The surface this binder covered lay on the thioredoxin domain of human thioredoxin domain-containing protein 2. It was built mostly from loops, with a tryptophan, a cysteine and a proline sitting beside a nonpolar stretch around a methionine, and acidic residues along one edge.

The target sequence was: SKEGDILKPEEETMEFPEGDKVKVILSKEDFEASLKEAGERLVAVDFSATWCGPCRTIRPFFHALSVKHEDVVFLEVDADNCEEVVRECAIMCVPTFQFYKKEEKVDELCGALKEKLEAVIAELK

The starting minibinder, 89 residues long, was: NRLRRELEENAFIPLLRPKERRIVLEQFRNLIREGIITSPEFIENVEKLEEIINKLEEAKDPKEKERLHEEYAETAIKLILIVEEVKAQ

Every structure and every effect on binding described here came from computation rather than experiment.

In the starting model, a binder loop lay across this surface, its A11, I13 and L15 making backbone hydrogen bonds with target A112, V94 and M92, respectively. The binder's second and fourth helices also touched the target. Each mutant was built on, and compared with, the best design so far, which we'll call the incumbent.

## Mutant 1: A11G+E47K+E58K

What A11G+E47K+E58K did, basically, was leave predicted binding as it was. In the binder loop, glycine gave up alanine's packing against target A112 but kept the backbone hydrogen bond, which needs no side chain. Both charge reversals sat in the third helix, without lasting target contact. The starting design remained the incumbent.

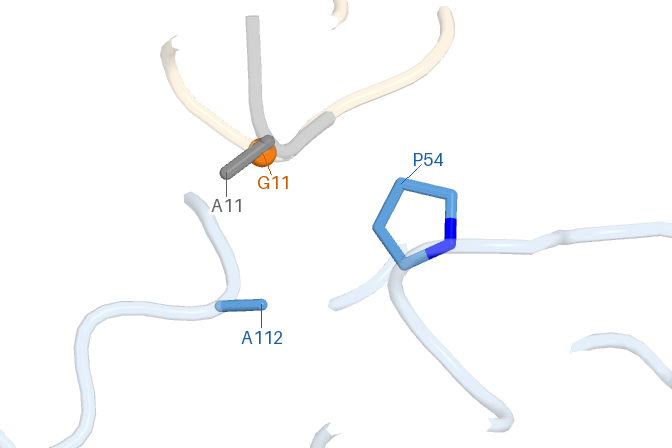
A11G is shown beside target P54 and A112, with the old side chain in gray, the new in orange and target residues in blue. Here and below, any dashes link polar atoms that lie close in one sampled model; the discussion ignores those that don't recur across predictions.

## Mutant 2: Q27L+E58K

In silico, the affinity of Q27L+E58K was on par with the incumbent's. Leucine in the second helix rested against target A90 and M92, just as glutamine had. Those nonpolar neighbors should suit it, yet no clear benefit appeared, and the pair was set aside.

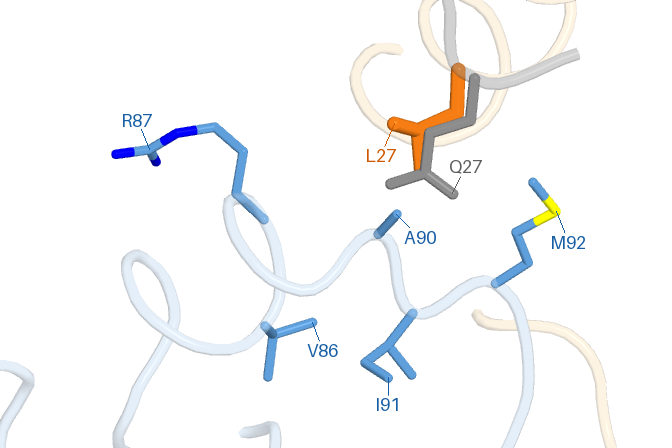
Q27L is shown with target V86, R87, A90, I91 and M92.

## Mutant 3: A11L+I80F+K87Y

A11L+I80F+K87Y was predicted to make a far looser binder. The original residues had touched target A112, M92 and, faintly, E108, respectively, but the mutant could not be placed reliably. The added bulk may have crowded the interface, though we can't say where.

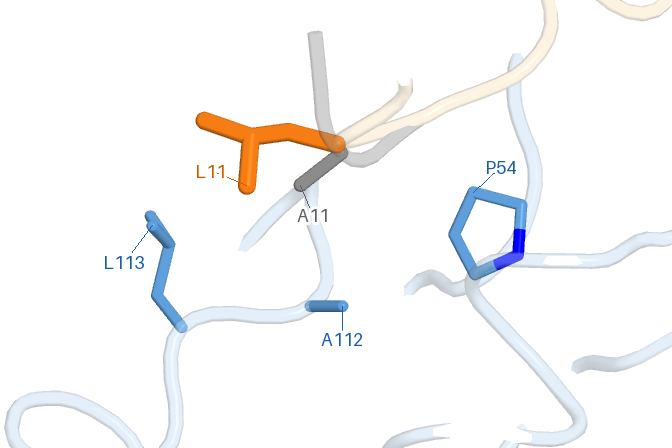
A11L is shown with target P54, A112 and L113.

## Mutant 4: R17H+K87N

R17H+K87N basically left computed binding unchanged, and was not kept. Histidine in the loop lost arginine's salt bridge to target D80, and asparagine in the fourth helix lost a glancing contact with target E108. Either the bridge mattered little, or new contacts, such as binder L16 against target W51, made up for it.

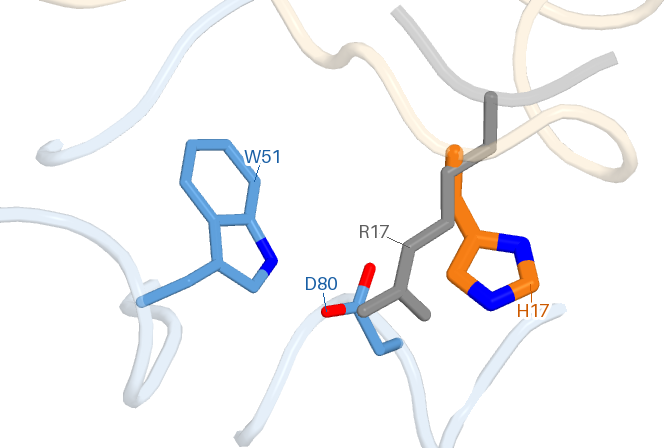
R17H is shown with target W51 and D80.

## Mutant 5: Q27L+F28A+P62E

In silico, the affinity of Q27L+F28A+P62E improved greatly, and it became the incumbent. Binder L27 kept its position's contacts with target A90 and M92. Next door, phenylalanine had pressed against that methionine, whereas alanine only grazed it. Position 62, in the fourth helix, held no contact before or after.

Elsewhere, binder L16 met target W51, and binder R17 gained a hydrogen bond to the backbone of target D80. Perhaps removing the ring let the binder settle better. Q27L had shown no benefit in mutant 2, but F28A and P62E were never separated, so the credit belongs to the set.

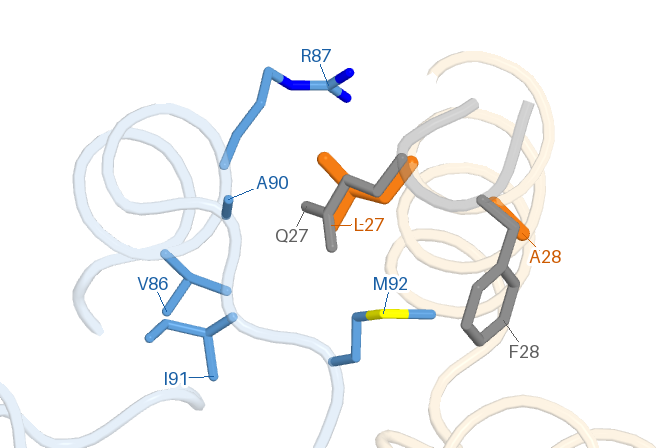
Q27L and F28A are shown with target V86, R87, A90, I91 and M92.

## Mutant 6: A11G+I13V+R17S

By prediction, A11G+I13V+R17S made a looser binder than the new incumbent. Positions 11 and 13 kept their backbone hydrogen bonds, but valine no longer reached target P54, and serine lost arginine's salt bridges to target D80 and E83. This mutant alone could not tell us which change mattered.

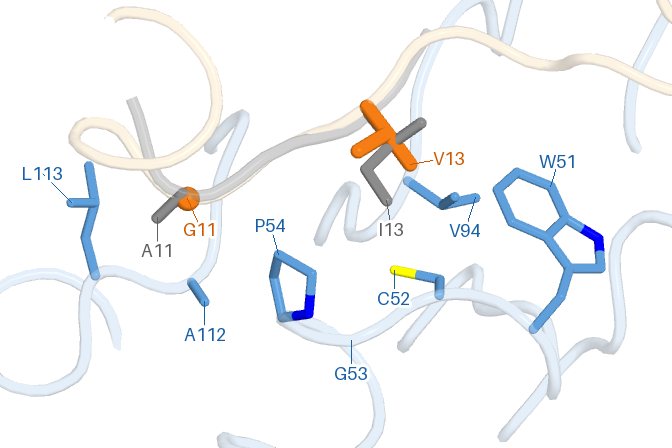
I13V and A11G are shown with target W51, C52, P54, V94 and A112.

## Mutant 7: A11G

What A11G did alone was leave modelled binding about where it stood, so alanine stayed. The backbone bond to target A112 survived again, suggesting that the previous setback came from the other substitutions.

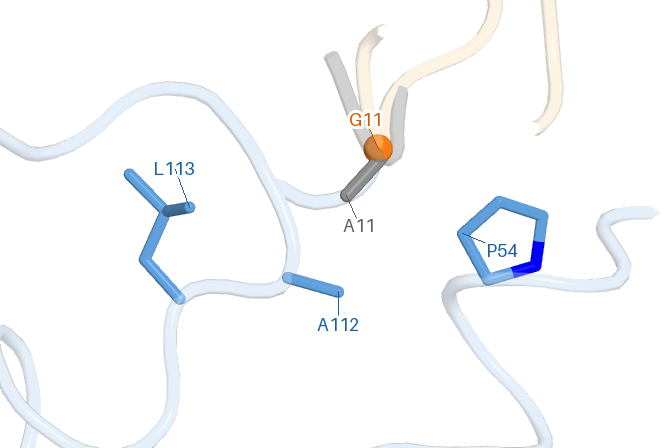
A11G is shown with target P54, A112 and L113.

## Mutant 8: K19R

The computed affinity of K19R declined slightly. At this second-helix position, both lysine and arginine formed a salt bridge with target E83. However, binder L15 lost target I91 and binder I80 lost target C93, so the larger charged group may have nudged the fit.

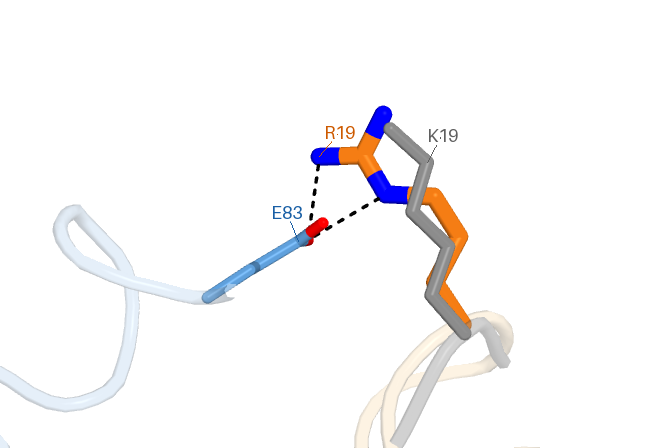
K19R is shown with target E83.

## Mutant 9: I13Y+P14W+R17Y

I13Y+P14W+R17Y was expected to give a much looser binder. Isoleucine had nestled against target W51, C52 and P54, proline had skimmed the surface, and arginine had paired with the acidic edge. With aromatic rings at all these positions, no dependable binding arrangement emerged, plausibly because the loop could no longer lie close to the target.

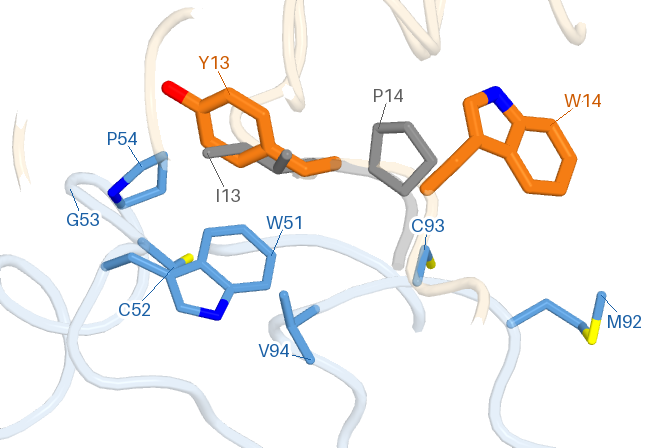
I13Y and P14W are shown with target W51, C52, P54, M92, C93 and V94.

## Mutant 10: R17S+E84N

What R17S+E84N did, basically, was boost predicted binding, and both substitutions entered the incumbent. Serine only brushed target D80, giving up arginine's hydrogen bond and salt bridges. In the fourth helix, asparagine lay against target C110 as glutamate had.

These contacts don't explain the gain. Removing a charge beside that cysteine may have lowered the cost of shedding water, but neither substitution was tested alone.

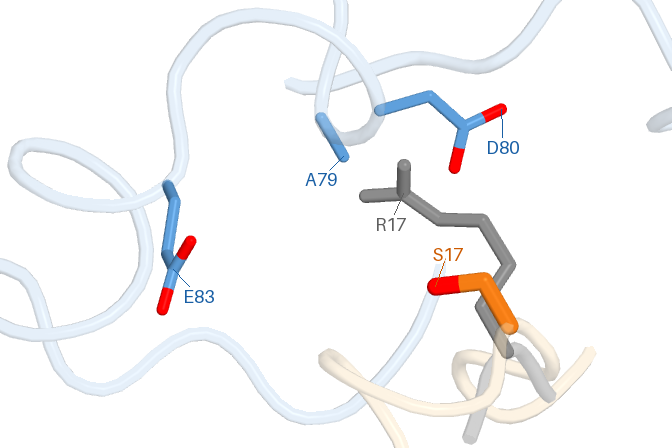
R17S is shown with target A79, D80 and E83.

## Mutant 11: F12I+E20I+I80Y

In silico, the affinity of F12I+E20I+I80Y fell far below the incumbent's. Binder I12 still touched target C93 and C110, while I20 traded a hydrogen bond for packing along the acidic edge. Binder Y80 lost contact with target M92, as did binder V24 and L27. Uncovering that methionine was a plausible cost, though the lost ring or hydrogen bond could also have mattered.

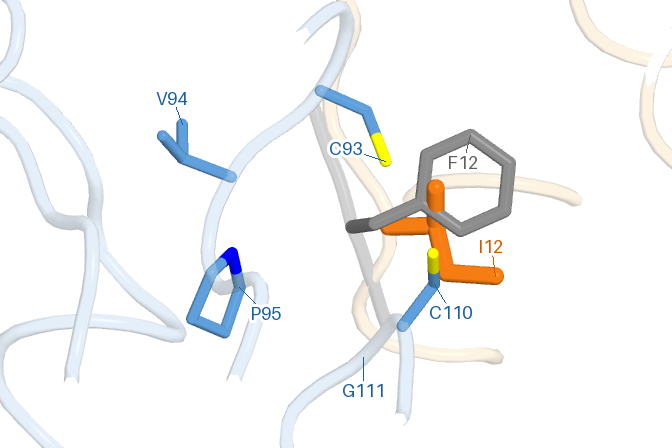
F12I is shown with target C93, V94, P95, C110 and G111.

## Mutant 12: I13V

I13V alone made the binder looser in the prediction. Valine kept the backbone bond to target V94 and the packing against W51 and C52 but, being a carbon shorter, fell short of P54. Mutant 6 had lost the same contact, which suggested that isoleucine's reach was useful.

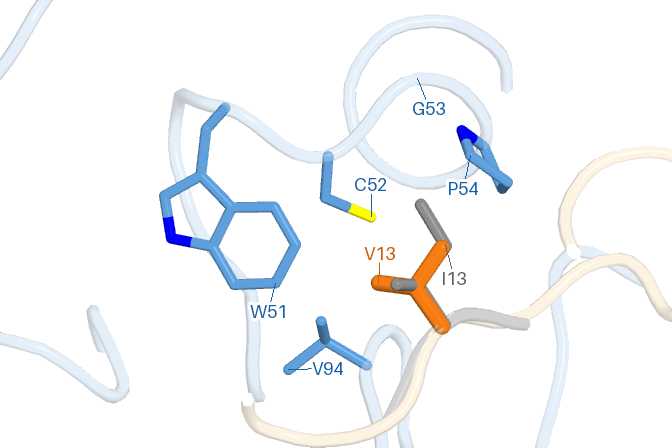
I13V is shown with target W51, C52, G53, P54 and V94.

## Mutant 13: L15H+L16P+A73R

What L15H+L16P+A73R did was sharply reduce predicted binding. Binder L15 had sat among target I91, M92 and V94, and binder L16 against target W51, while A73 in the fourth helix had no regular partner. The mutant's placement was uncertain. A polar histidine and a backbone-restricting proline could each have disrupted the loop.

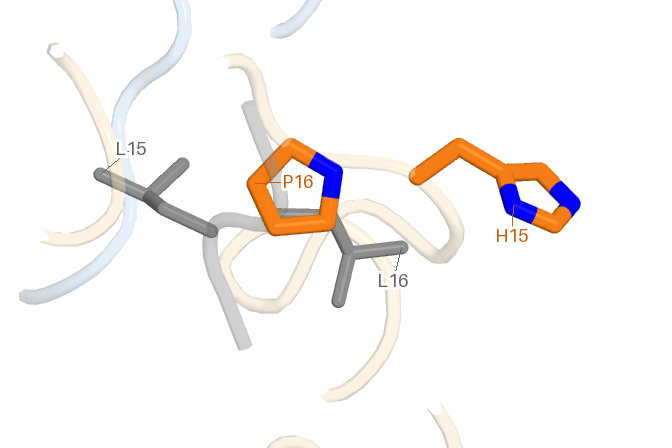
L15H and L16P are shown with the old binder overlaid on the new pose and no target residues drawn.

## Mutant 14: L15Q

The modelled affinity of L15Q dropped steeply, and here we can blame a single substitution. Leucine had supplied both nonpolar packing and a backbone bond to target M92, and with glutamine no trustworthy complex was found. A polar amide was presumably a poor match for this greasy spot.

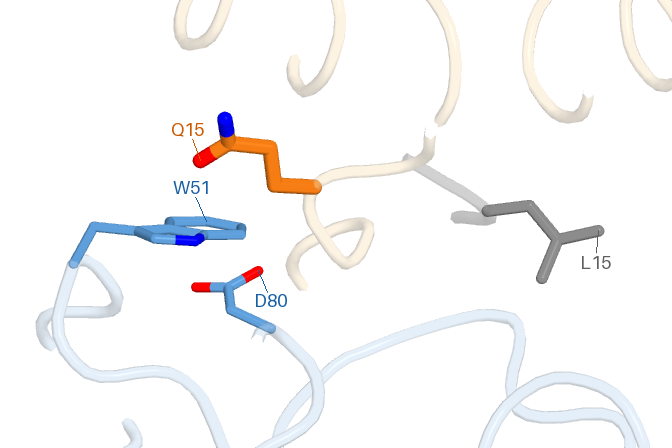
L15Q is shown with target W51 and D80, the old binder overlaid on the new pose.

## Mutant 15: N10M

N10M was predicted to make the binder neither tighter nor looser, and was not adopted. Asparagine, at the end of the first helix, had made a backbone hydrogen bond to target A112, whereas methionine made no lasting contact. That bond appeared dispensable.

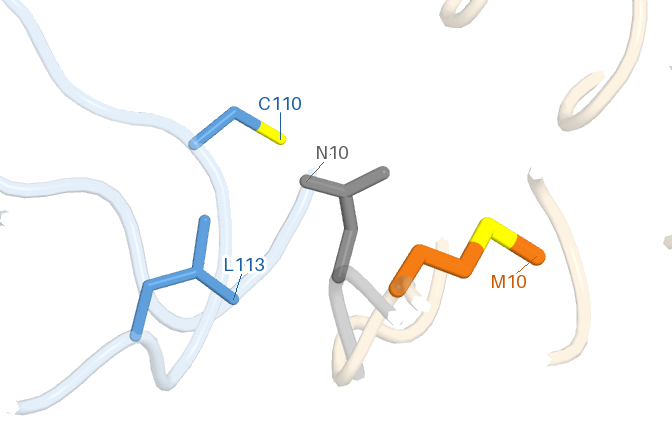
N10M is shown with target C110 and L113.

## Mutant 16: A11L+L15G+L27F

A11L+L15G+L27F basically cut computed binding severely, leaving no reliable placement. It added bulk beside target P54 and A112, and beside A90 and M92, while stripping the side chain from binder position 15. Given L15Q, losing that leucine might have been enough, although A11L had also appeared in mutant 3's large decline.

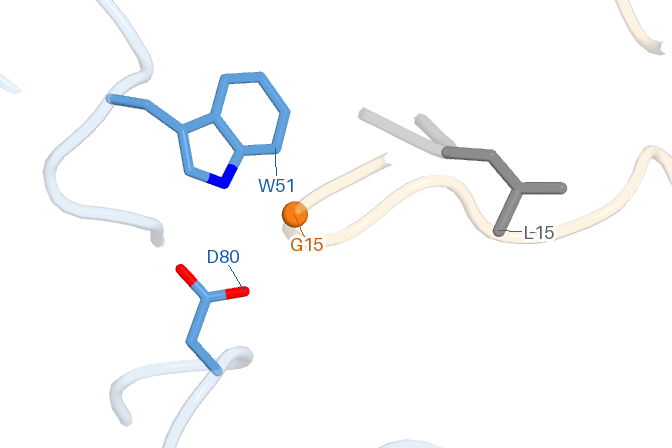
L15G is shown with target W51 and D80, the old binder overlaid on the new pose.

## Mutant 17: A11G+E58K

In silico, A11G+E58K roughly matched the incumbent's affinity, so nothing was carried forward. Glycine lost the packing against target P54 and A112 but once more held the backbone bond, and binder position 58 stayed out of the interface.

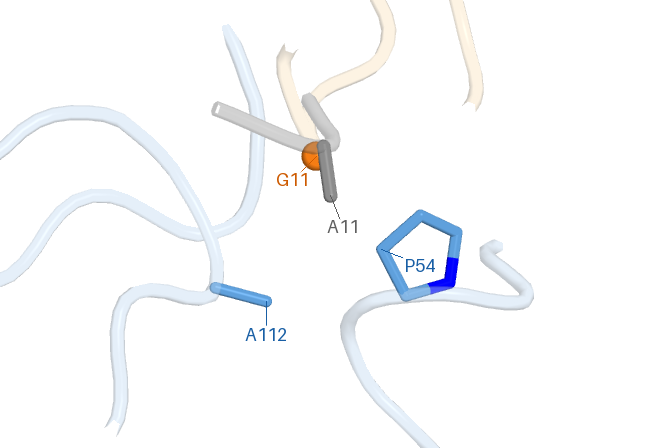
A11G is shown with target P54 and A112.

## Mutant 18: E20Q

E20Q was predicted to make a tighter binder, and became the incumbent. Glutamate in the second helix had hydrogen-bonded to the backbone of target D80, but that put two negative charges close together. Glutamine, similar in size and neutral, bonded to D80 itself and to the backbone of target A79. It probably helped by relieving repulsion while preserving polar contact.

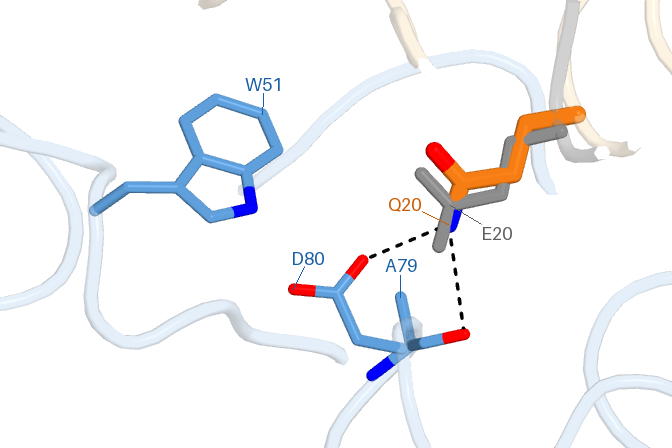
E20Q is shown with target W51, A79 and D80.

## Mutant 19: E6I+I13V+L27D

What E6I+I13V+L27D did, basically, was leave predicted binding as it was, and the incumbent stood. Position 6, in the first helix, had no stable contact either way. Valine again lost target P54, and aspartate lay against target A90 and M92 as leucine had. Since I13V alone had hurt, something may have offset it here, but the contacts didn't reveal what.

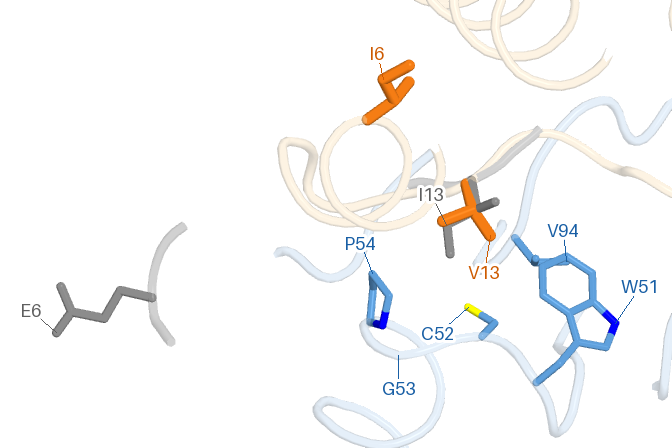
I13V and E6I are shown with target W51, C52, G53, P54 and V94.

## The best design and its lessons

The best design overall was mutant 18, which carried R17S+E20Q+Q27L+F28A+P62E+E84N. Its interface was modelled with confidence, and it was predicted to bind far better than the start.

Its sequence was: NRLRRELEENAFIPLLSPKQRRIVLELARNLIREGIITSPEFIENVEKLEEIINKLEEAKDEKEKERLHEEYAETAIKLILIVNEVKAQ

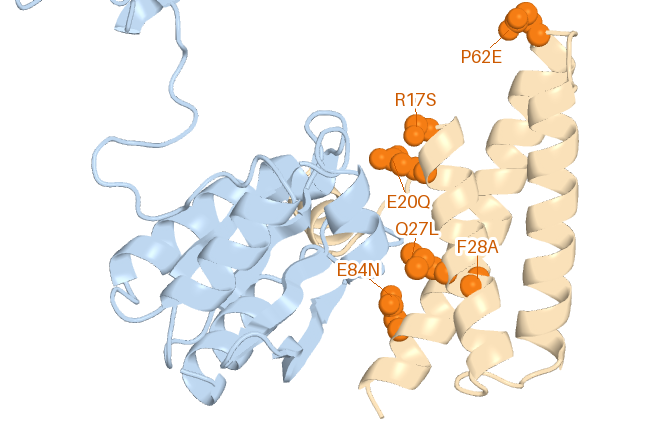
The final complex is shown with the target in pale blue, the binder in pale orange and side chains that differ from the start as orange spheres.

So what did this target want? The predictions favored a binder loop held by backbone hydrogen bonds at positions 11, 13 and 15. The clearest side-chain preference was leucine at 15, against target I91, M92 and V94. Isoleucine at 13, reaching target P54, beat valine in the direct comparison, while position 11 accepted alanine or glycine. Binder F12 and L16 added nonpolar packing, though neither was tested alone.

Around target M92, the favored design placed binder V24, L27 and I80, with a small alanine at 28, although position 27 also tolerated polar residues. Beside target D80, the predictions preferred a neutral hydrogen-bonding residue at binder position 20. Serine at 17 and asparagine at 84 were favored as a pair, despite the salt bridges given up.

The predictions argued against a polar or missing side chain at binder position 15, a negative charge at 20, and several bulky substitutions introduced into the interface together.